Student: The target's only tyrosine sits at the end of a helix, just before three glycines. What does a nanobody need to bind around it? The target is a Paraburkholderia protein containing a lysozyme inhibitor LprI-like N-terminal domain.

Target: MLANCDANQMSLNFCAWRDRVVAEQKLQDVVEDKSAKFPSCKARLEKKIAGWKKRRDASCKKSAEVKYGGGSILPMEIAACQTAETDHMTKVVGSIRRCD

Starting nanobody: EVQLVESGGGVVQPGGSLRLSCAASGFTVSSSTMYWYRQAAGIERELIASIGRDGDIDYVDSVKGRFTISRDNSENTMYLQMNSLRAEDTGLYYCAKLHVRRSGSGAQLRVHLYWGQGTLVTVSS

This is the structural model for those sequences.
Amino acid sequence: MLANCDANQMSLNFCAWRDRVVAEQKLQDVVEDKSAKFPSCKARLEKKIAGWKKRRDASCKKSAEVKYGGGSILPMEIAACQTAETDHMTKVVGSIRRCD
Amino acid sequence: EVQLVESGGGVVQPGGSLRLSCAASGFTVSSSTMYWYRQAAGIERELIASIGRDGDIDYVDSVKGRFTISRDNSENTMYLQMNSLRAEDTGLYYCAKLHVRRSGSGAQLRVHLYWGQGTLVTVSS
């Protein structure tokens, strides 16, 4: 049983949103760690993340709309997509060994 | 095995009423969030009503006040009462059951819908 998350569509949307917030904090933590270890990379890394985030949001919105059309299910699917993409970017940033 | 069978569609004049049924097997209708969708020709499916495990109900604005979602646990069936039907309500009506799990790579929700085959509603003058 998924207790409170699957009680109704609003609860599902909230839980998916919360998962994304957690994933985004993890990414921010890794970005800050790499910026501290490689200070000359900071500006480039921040620009890369900002550009990636815009592409993530557009892609997740489009894929959710294709899969489900409109309606109250969309916030849940968009946030779940954003979580997966953010977890992937966290691994990518964590693997950085140098700026180039 | 999860199965959903819609029935109750038909031809009706504008202003008329229909009651759709979604008979469920392989699960209890009160155990998950369930949905009614409709699909007009050449258009993507539109979510029109939902009912949560806890009984919370939501409708798309275009059907509020005209359609009522309900369920009967003793019959293991979900219903859609459609009143004051309009030509734009014409379409194939599907019920759907939510399946939710957590992905192993993180605490990510994974969502799938089980669909019925649909029942046709035609509103013609």
């Amino acid at each position: 049983m998924l207790a409170n998350c699957d009680a109704n569509q609003m609860s599902l949307n909230f839980c998916a949103w919360r998962d994304r917030v957690v994933a985004e904090q993890k990414l921010q933590d890794v970005v800050e760690d790499k910026s501290a270890k490689f200070p000359s990379c900071k500006a480039r890394l921040e620009k890369k993340i900002a550009g990636w985030k815009k592409r993530r949001d557009a892609s997740c919105k489009k894929s959710a709309e294709v899969k489900y059309g409109g309606g109250s299910i969309l916030p849940m699917e968009i946030a779940a997509c954003q979580t997966a993409e953010t977890d992937h970017m966290t691994k990518v940033v964590g693997s950085i060994r140098r700026c180039d | 095995e999860v199965q959903l069978v819609e029935s109750g569609g038909g031809v009706v004049q504008p202003g008329g009423s229909l009651r759709l049924s979604c008979a469920a097997s392989g699960f209890t209708v009160s155990s998950s969030t369930m949905y009614w969708y409709r699909q007009a020709a050449g258009i993507e499916r539109e979510l029109i009503a939902s009912i949560g495990r806890d009984g919370d109900i939501d409708y798309v604005d275009s059907v509020k006040g005209r359609f009522t979602i309900s369920r009967d646990n003793s019959e293991n069936t979900m219903y859609l009462q459609m009143n004051s039907l309009r030509a734009e309500d014409t379409g194939l009506y599907y019920c759907a059951k939510l399946h939710v799990r957590r992905s192993g790579s993180g605490a990510q929700l994974r969502v799938h819908l089980y669909w019925g085959q649909g029942t046709l509603v035609t509103v013609s003058s």

Tutor: Every structure and binding change here is computed, not measured. Numbering runs sequentially along each chain, with no antibody scheme. Each trial changes the best binder so far, the template.

Student: The first trial pairs Y35S in CDR1 with D54Q in CDR2. Tyr35 hydrogen-bonds to target Gln9, and Asp54 to target Ala7 and Asn8. What happens to recognition?

Tutor: It is predicted to suffer, and no reliable pose emerges. Lost hydrogen bonds may be why, but either change could be responsible.

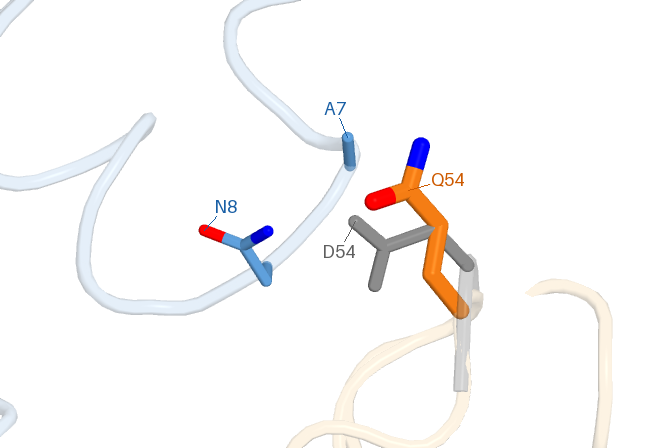
D54Q beside target Ala7 and Asn8, with the old side chain gray, the new one orange and target residues blue. In every panel, a dashed line is a polar contact in that particular model; only those that persist from model to model count as bonds in the text.

Student: Should I prioritize R53Y, D54E and L98V? Arg53 forms a salt bridge with target Asp6, Asp54 holds target Ala7 and Asn8, and Leu98 in CDR3 touches target Leu12.

Tutor: Not particularly; predicted binding is about the same. Tyr53 hydrogen-bonds to target Asp6, Glu54 only rests against Ala7, and Val98 still reaches Leu12. New contacts from binder Thr33 to target Ala7 and Asn8 may offset the losses.

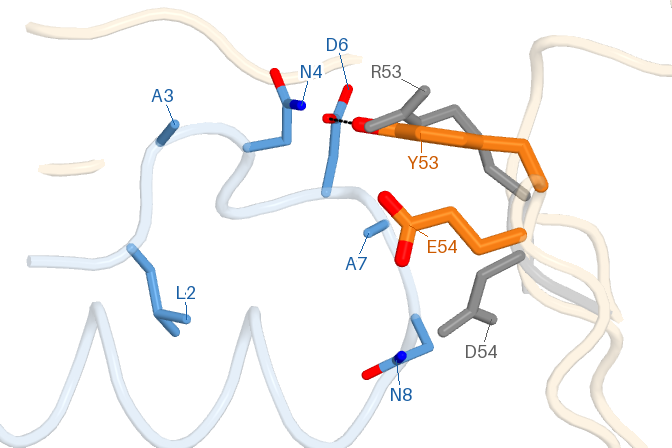
R53Y and D54E near target Asp6, Ala7 and Asn8.

Student: How would you classify D54N with V111I? Asp54 bonds to target Asn8, and Val111 in CDR3 lies against target Met76.

Tutor: Predicted binding increases, making this the template. Ile111 stays on Met76, perhaps filling the space better. Asn54 keeps the backbone bond to target Ala7, while binder Asp56 takes over the bond to Asn8.

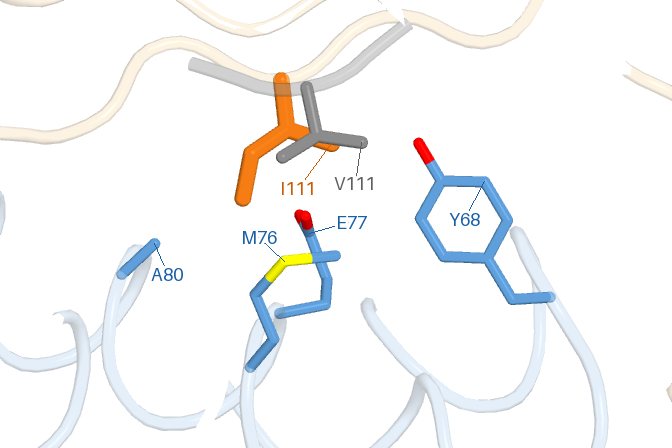
V111I among target Tyr68, Met76, Glu77 and Ala80.

Student: Can I order the reversal N54D without losing binding? Asn54 contacts target Ala7.

Tutor: Yes, binding is expected to improve, and this becomes the template. Asp54 regains its hydrogen bond to target Asn8, whose amide may prefer a carboxylate partner. Only V111I now differs from the start, so it earns credit in this background.

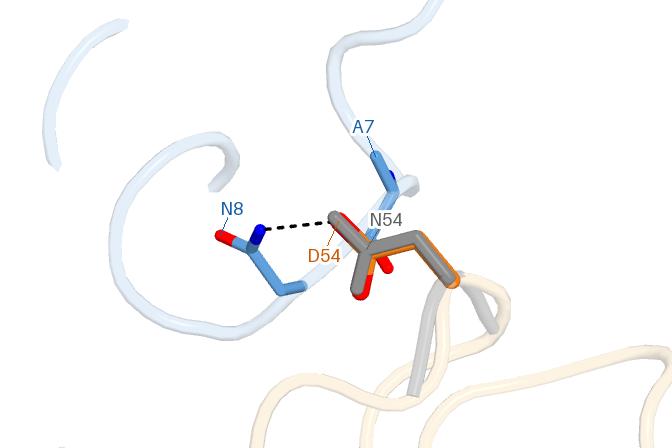
N54D beside target Ala7 and Asn8.

Student: Would D56S, V100L and I111V be worth keeping? Asp56 touches target Asn8, Val100 target Leu2 and Leu12, and Ile111 target Met76.

Tutor: No, predicted binding declines sharply. With no dependable pose, contacts cannot apportion the blame.

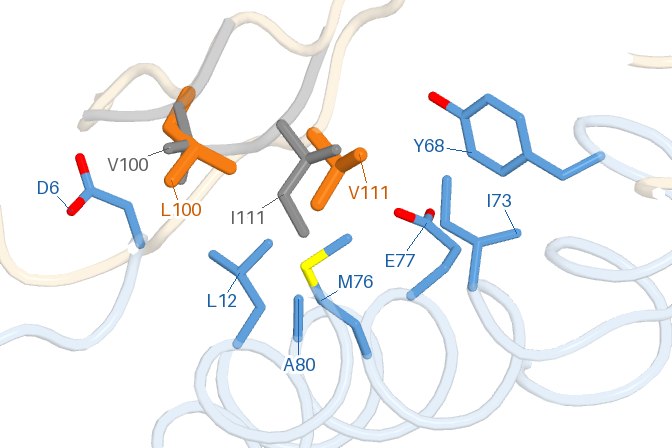
I111V and V100L with target Leu12, Tyr68 and Met76.

Student: How does L109R affect recognition? Leu109 in CDR3 rests on target Ala16.

Tutor: Modelled recognition suffers greatly, leaving the pose uncertain. A long, charged arginine probably fits poorly on this nonpolar patch of helix.

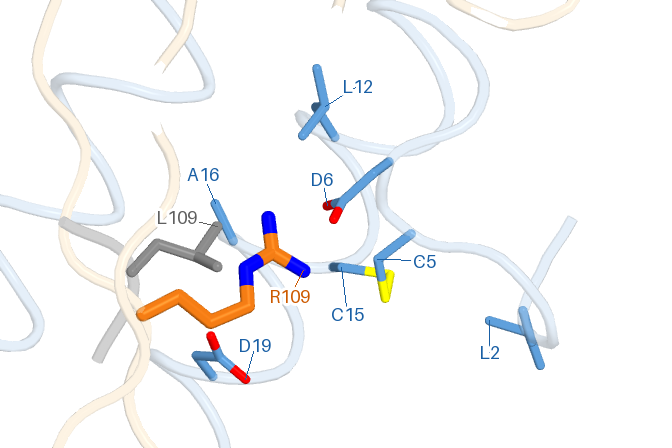
L109R near target Cys15, Ala16 and Asp19.

Student: Do T33V, R110K and I111V deserve priority? Thr33 grazes the target around Asn8, Arg110 has no steady partner, and Ile111 touches target Met76.

Tutor: No, predicted binding falls. Val33 meets Asn8, Lys110 stays free, and Val111 keeps Met76 while adding a backbone bond to target Tyr68. These contacts don't explain the drop.

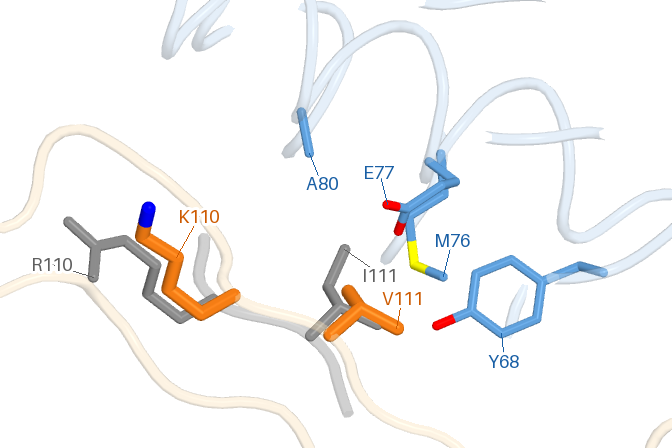
I111V and R110K near target Tyr68 and Met76.

Student: Classify S50G, D58S and I111Q. In CDR2, Ser50 brushes target Gln9 and Asp58 hydrogen-bonds to target Ser72; Ile111 sits against target Met76.

Tutor: Greatly decreased in the prediction, with no trustworthy pose. Polar glutamine may suit methionine poorly, though the CDR2 changes could matter as much.

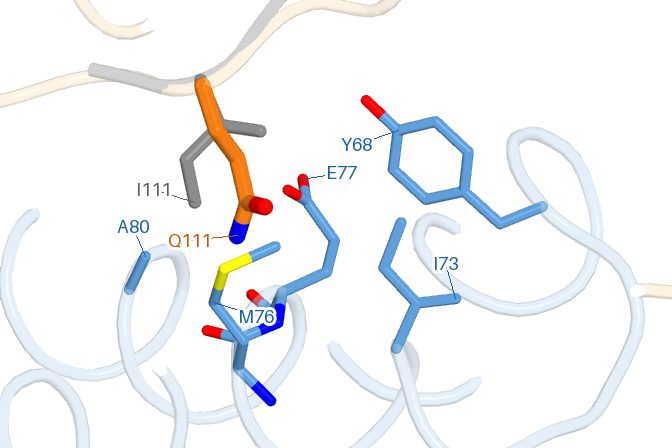
I111Q laid onto the earlier design's pose, near target Tyr68, Ile73 and Met76.

Student: Can I safely order S105G with Q108I? In CDR3, Ser105 has no steady partner, while Gln108 touches target Ala84 and hydrogen-bonds to Asp87.

Tutor: Yes, binding is expected to hold roughly steady, so the template stays. Ile108 switches helices to lie on target Cys15 and Ala16, its backbone bonding to Asp19. Binder Arg102 gains a salt bridge to target Asp6, but binder Val100 leaves target Leu12, so gains and losses may cancel.

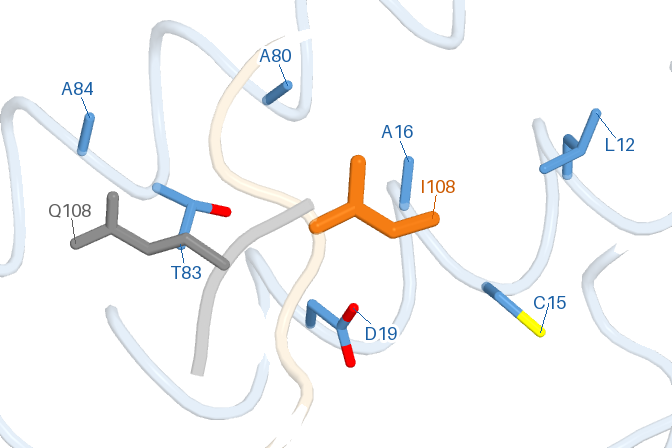
Q108I with target Cys15, Ala16, Asp19 and Ala84.

Student: Is D56S worth adopting alone? Asp56 leans on target Asn8.

Tutor: No, predicted binding declines steeply, even though Ser56 hydrogen-bonds to Asn8. The contacts don't explain it, but this change alone could account for the earlier loss with V100L and I111V.

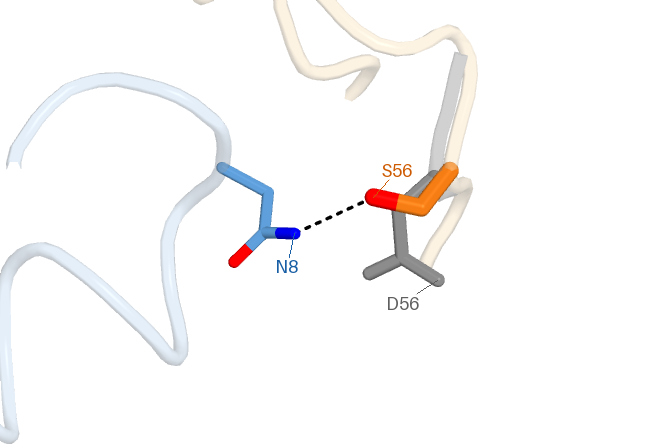
D56S beside target Asn8.

Student: What do V29I, Q108I and I111V do to recognition? Val29 in CDR1 has no steady partner, Gln108 meets target Ala84 and Asp87, and Ile111 target Met76.

Tutor: Predicted recognition improves, and all three enter the template. Ile29 makes no steady contact, and Ile108 again moves to target Cys15, Ala16 and Asp19. Val111 nestles against target Tyr68, Met76 and Glu77, with backbone bonds to Lys67 and Tyr68. The smaller valine may let the shifted loop settle closer, but no change is isolated.

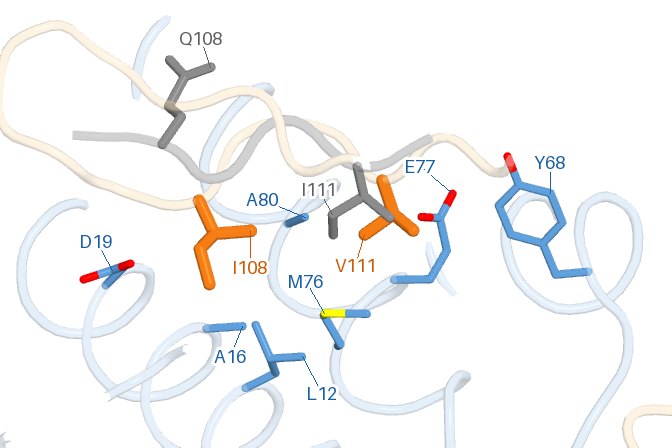
I111V and Q108I with target Ala16, Asp19, Tyr68 and Met76.

Student: Should I prioritize D56S, V100I and I108Q? Asp56 touches target Asn8, Val100 grazes target Leu12, and Ile108 covers target Cys15 and Ala16.

Tutor: No, computed binding falls heavily. Ser56 and Ile100 make only glancing contact, Gln108 returns to target Ala84 and Asp87, and binder Arg102 trades target Asp6 for Asp19. D56S is a likely contributor, given its effect alone.

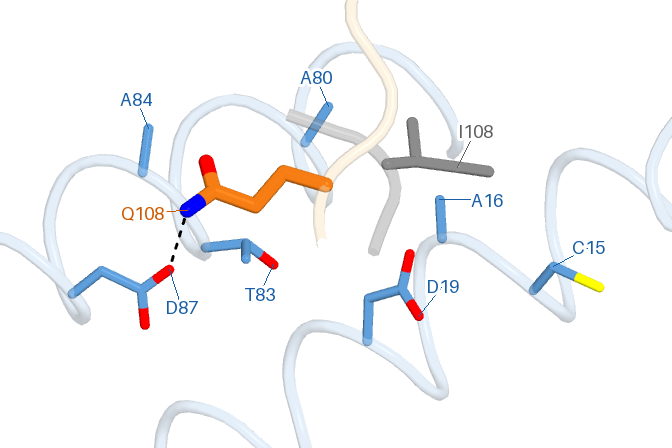
I108Q with target Cys15, Ala16, Ala84 and Asp87.

Student: How do R102H and I108V classify? Arg102 pairs with target Asp6, and Ile108 lies on target Cys15 and Ala16.

Tutor: Predicted binding is much decreased, and no clear pose forms. A shorter, mostly neutral histidine probably loses the salt bridge, and valine may cover less of the helix.

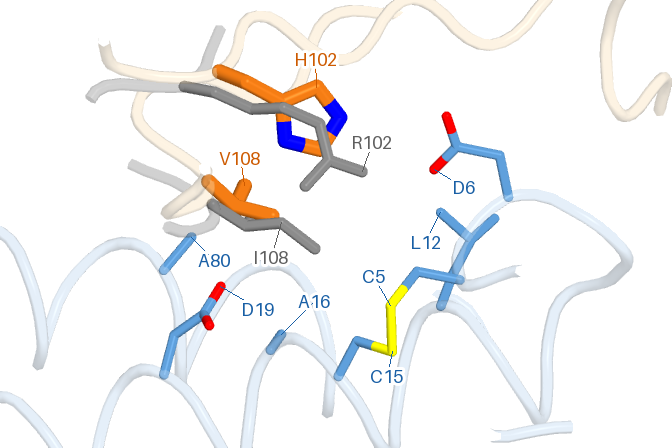
I108V and R102H near target Asp6, Cys15 and Ala16.

Student: Can I order S50G with R102L without worry? Ser50 now brushes target Ser72, and Arg102 bridges to target Asp6.

Tutor: No, a large drop is predicted. Gly50 has no steady contact, and Leu102 rests on target Cys5. Losing the charge pair may hurt, as may glycine loosening the strand.

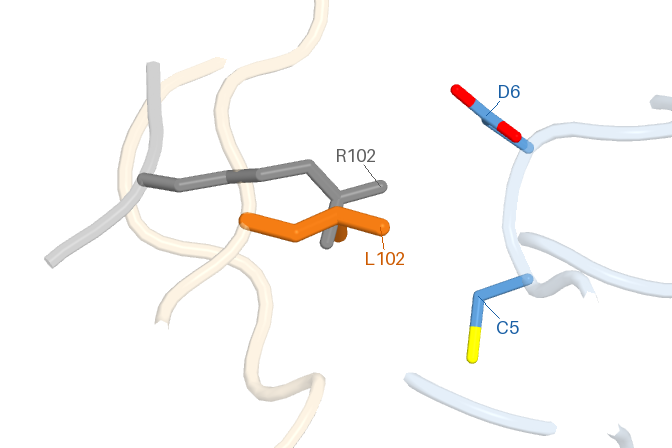
R102L near target Cys5 and Asp6, with the old binder laid onto the new pose.

Student: Would R53H and I108E be worth keeping? Arg53 also forms a salt bridge with target Asp6, and Ile108 covers target Cys15 and Ala16.

Tutor: No, modelled binding declines sharply. His53 hydrogen-bonds to Asp6 without a salt bridge, and Glu108 lands on target Thr83 and Ala84, near Asp87. Lost attraction and new like-charge repulsion may both contribute.

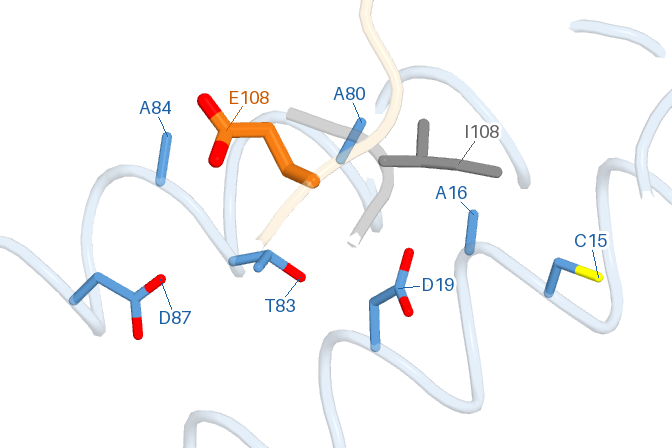
I108E with target Ala16, Thr83, Ala84 and Asp87.

Student: How does recognition respond to S50D, D58W and A107V? Ser50 grazes target Ser72, Asp58 hydrogen-bonds to it, and Ala107 touches target Asp19.

Tutor: It suffers in the prediction. Asp50 bonds to Ser72, Trp58 lies over target Gly71 and Ser72, and Val107 keeps Asp19. Binder Ile108 leaves target Cys15 and Ala16 for Met76, suggesting that added bulk disturbs the fit.

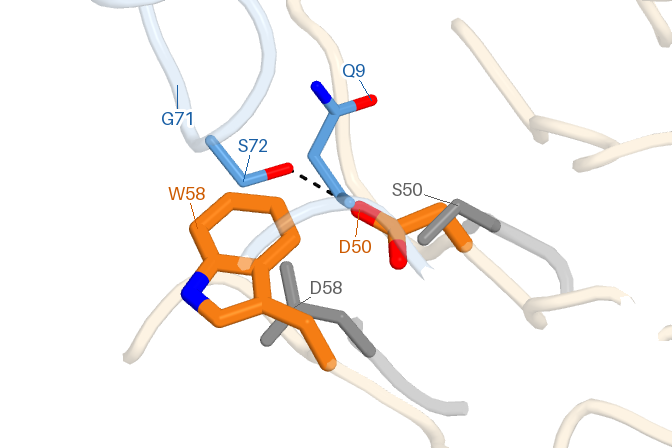
D58W and S50D near target Gln9, Gly71 and Ser72.

Student: Should Y35F, R102G and A107V get priority? Tyr35 bonds to target Gln9 and touches Ile73, Arg102 pairs with target Asp6, and Ala107 meets target Asp19.

Tutor: No, predicted binding falls a long way, without a credible pose. Removing both the tyrosine hydroxyl and the arginine charge plausibly costs polar anchors, though the three effects cannot be separated.

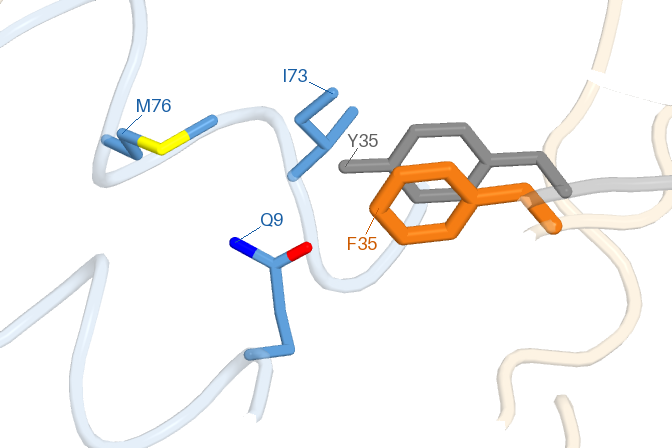
Y35F near target Gln9, Ile73 and Met76.

Student: Which design comes out best?

Tutor: The template made by V29I, Q108I and I111V. It differs from the start only by V29I and Q108I, and is predicted to bind far better, with a confidently modelled interface.

Its sequence: EVQLVESGGGVVQPGGSLRLSCAASGFTISSSTMYWYRQAAGIERELIASIGRDGDIDYVDSVKGRFTISRDNSENTMYLQMNSLRAEDTGLYYCAKLHVRRSGSGAILRVHLYWGQGTLVTVSS

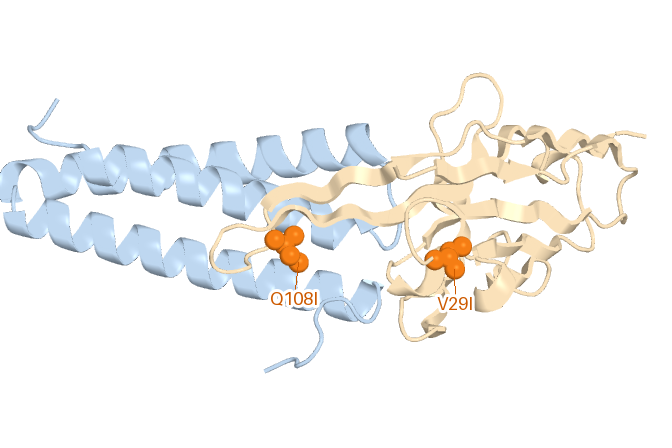
The final complex, with the target pale blue, the binder pale orange and side chains that differ from the start as orange spheres.

Student: So what does this target want from a binder?

Tutor: The predictions favor polar partners for the target's stretch from Asp6 to Gln9: binder Arg102 and Arg53 at Asp6, binder Asp54 and Asp56 at Asn8, and binder Tyr35 at Gln9. Tyrosine at 53 is tolerated in one combination.

On the helices they favor nonpolar CDR3 side chains: Leu98 on target Leu12 and Met76, Ile108 on target Cys15 and Ala16, Leu109 on target Thr83, and Val111 and Leu113 around target Tyr68. The binder's framework also holds that tyrosine, through Tyr37 and Trp115. Whether valine or isoleucine suits position 111 seems to depend on the rest of the design.

They argue most directly against serine at binder position 56 and arginine at 109, each tried alone. Replacing Tyr35 or Arg102, or placing glycine at 50 or glutamate at 108, also looks unfavorable, though that evidence comes only from combined changes.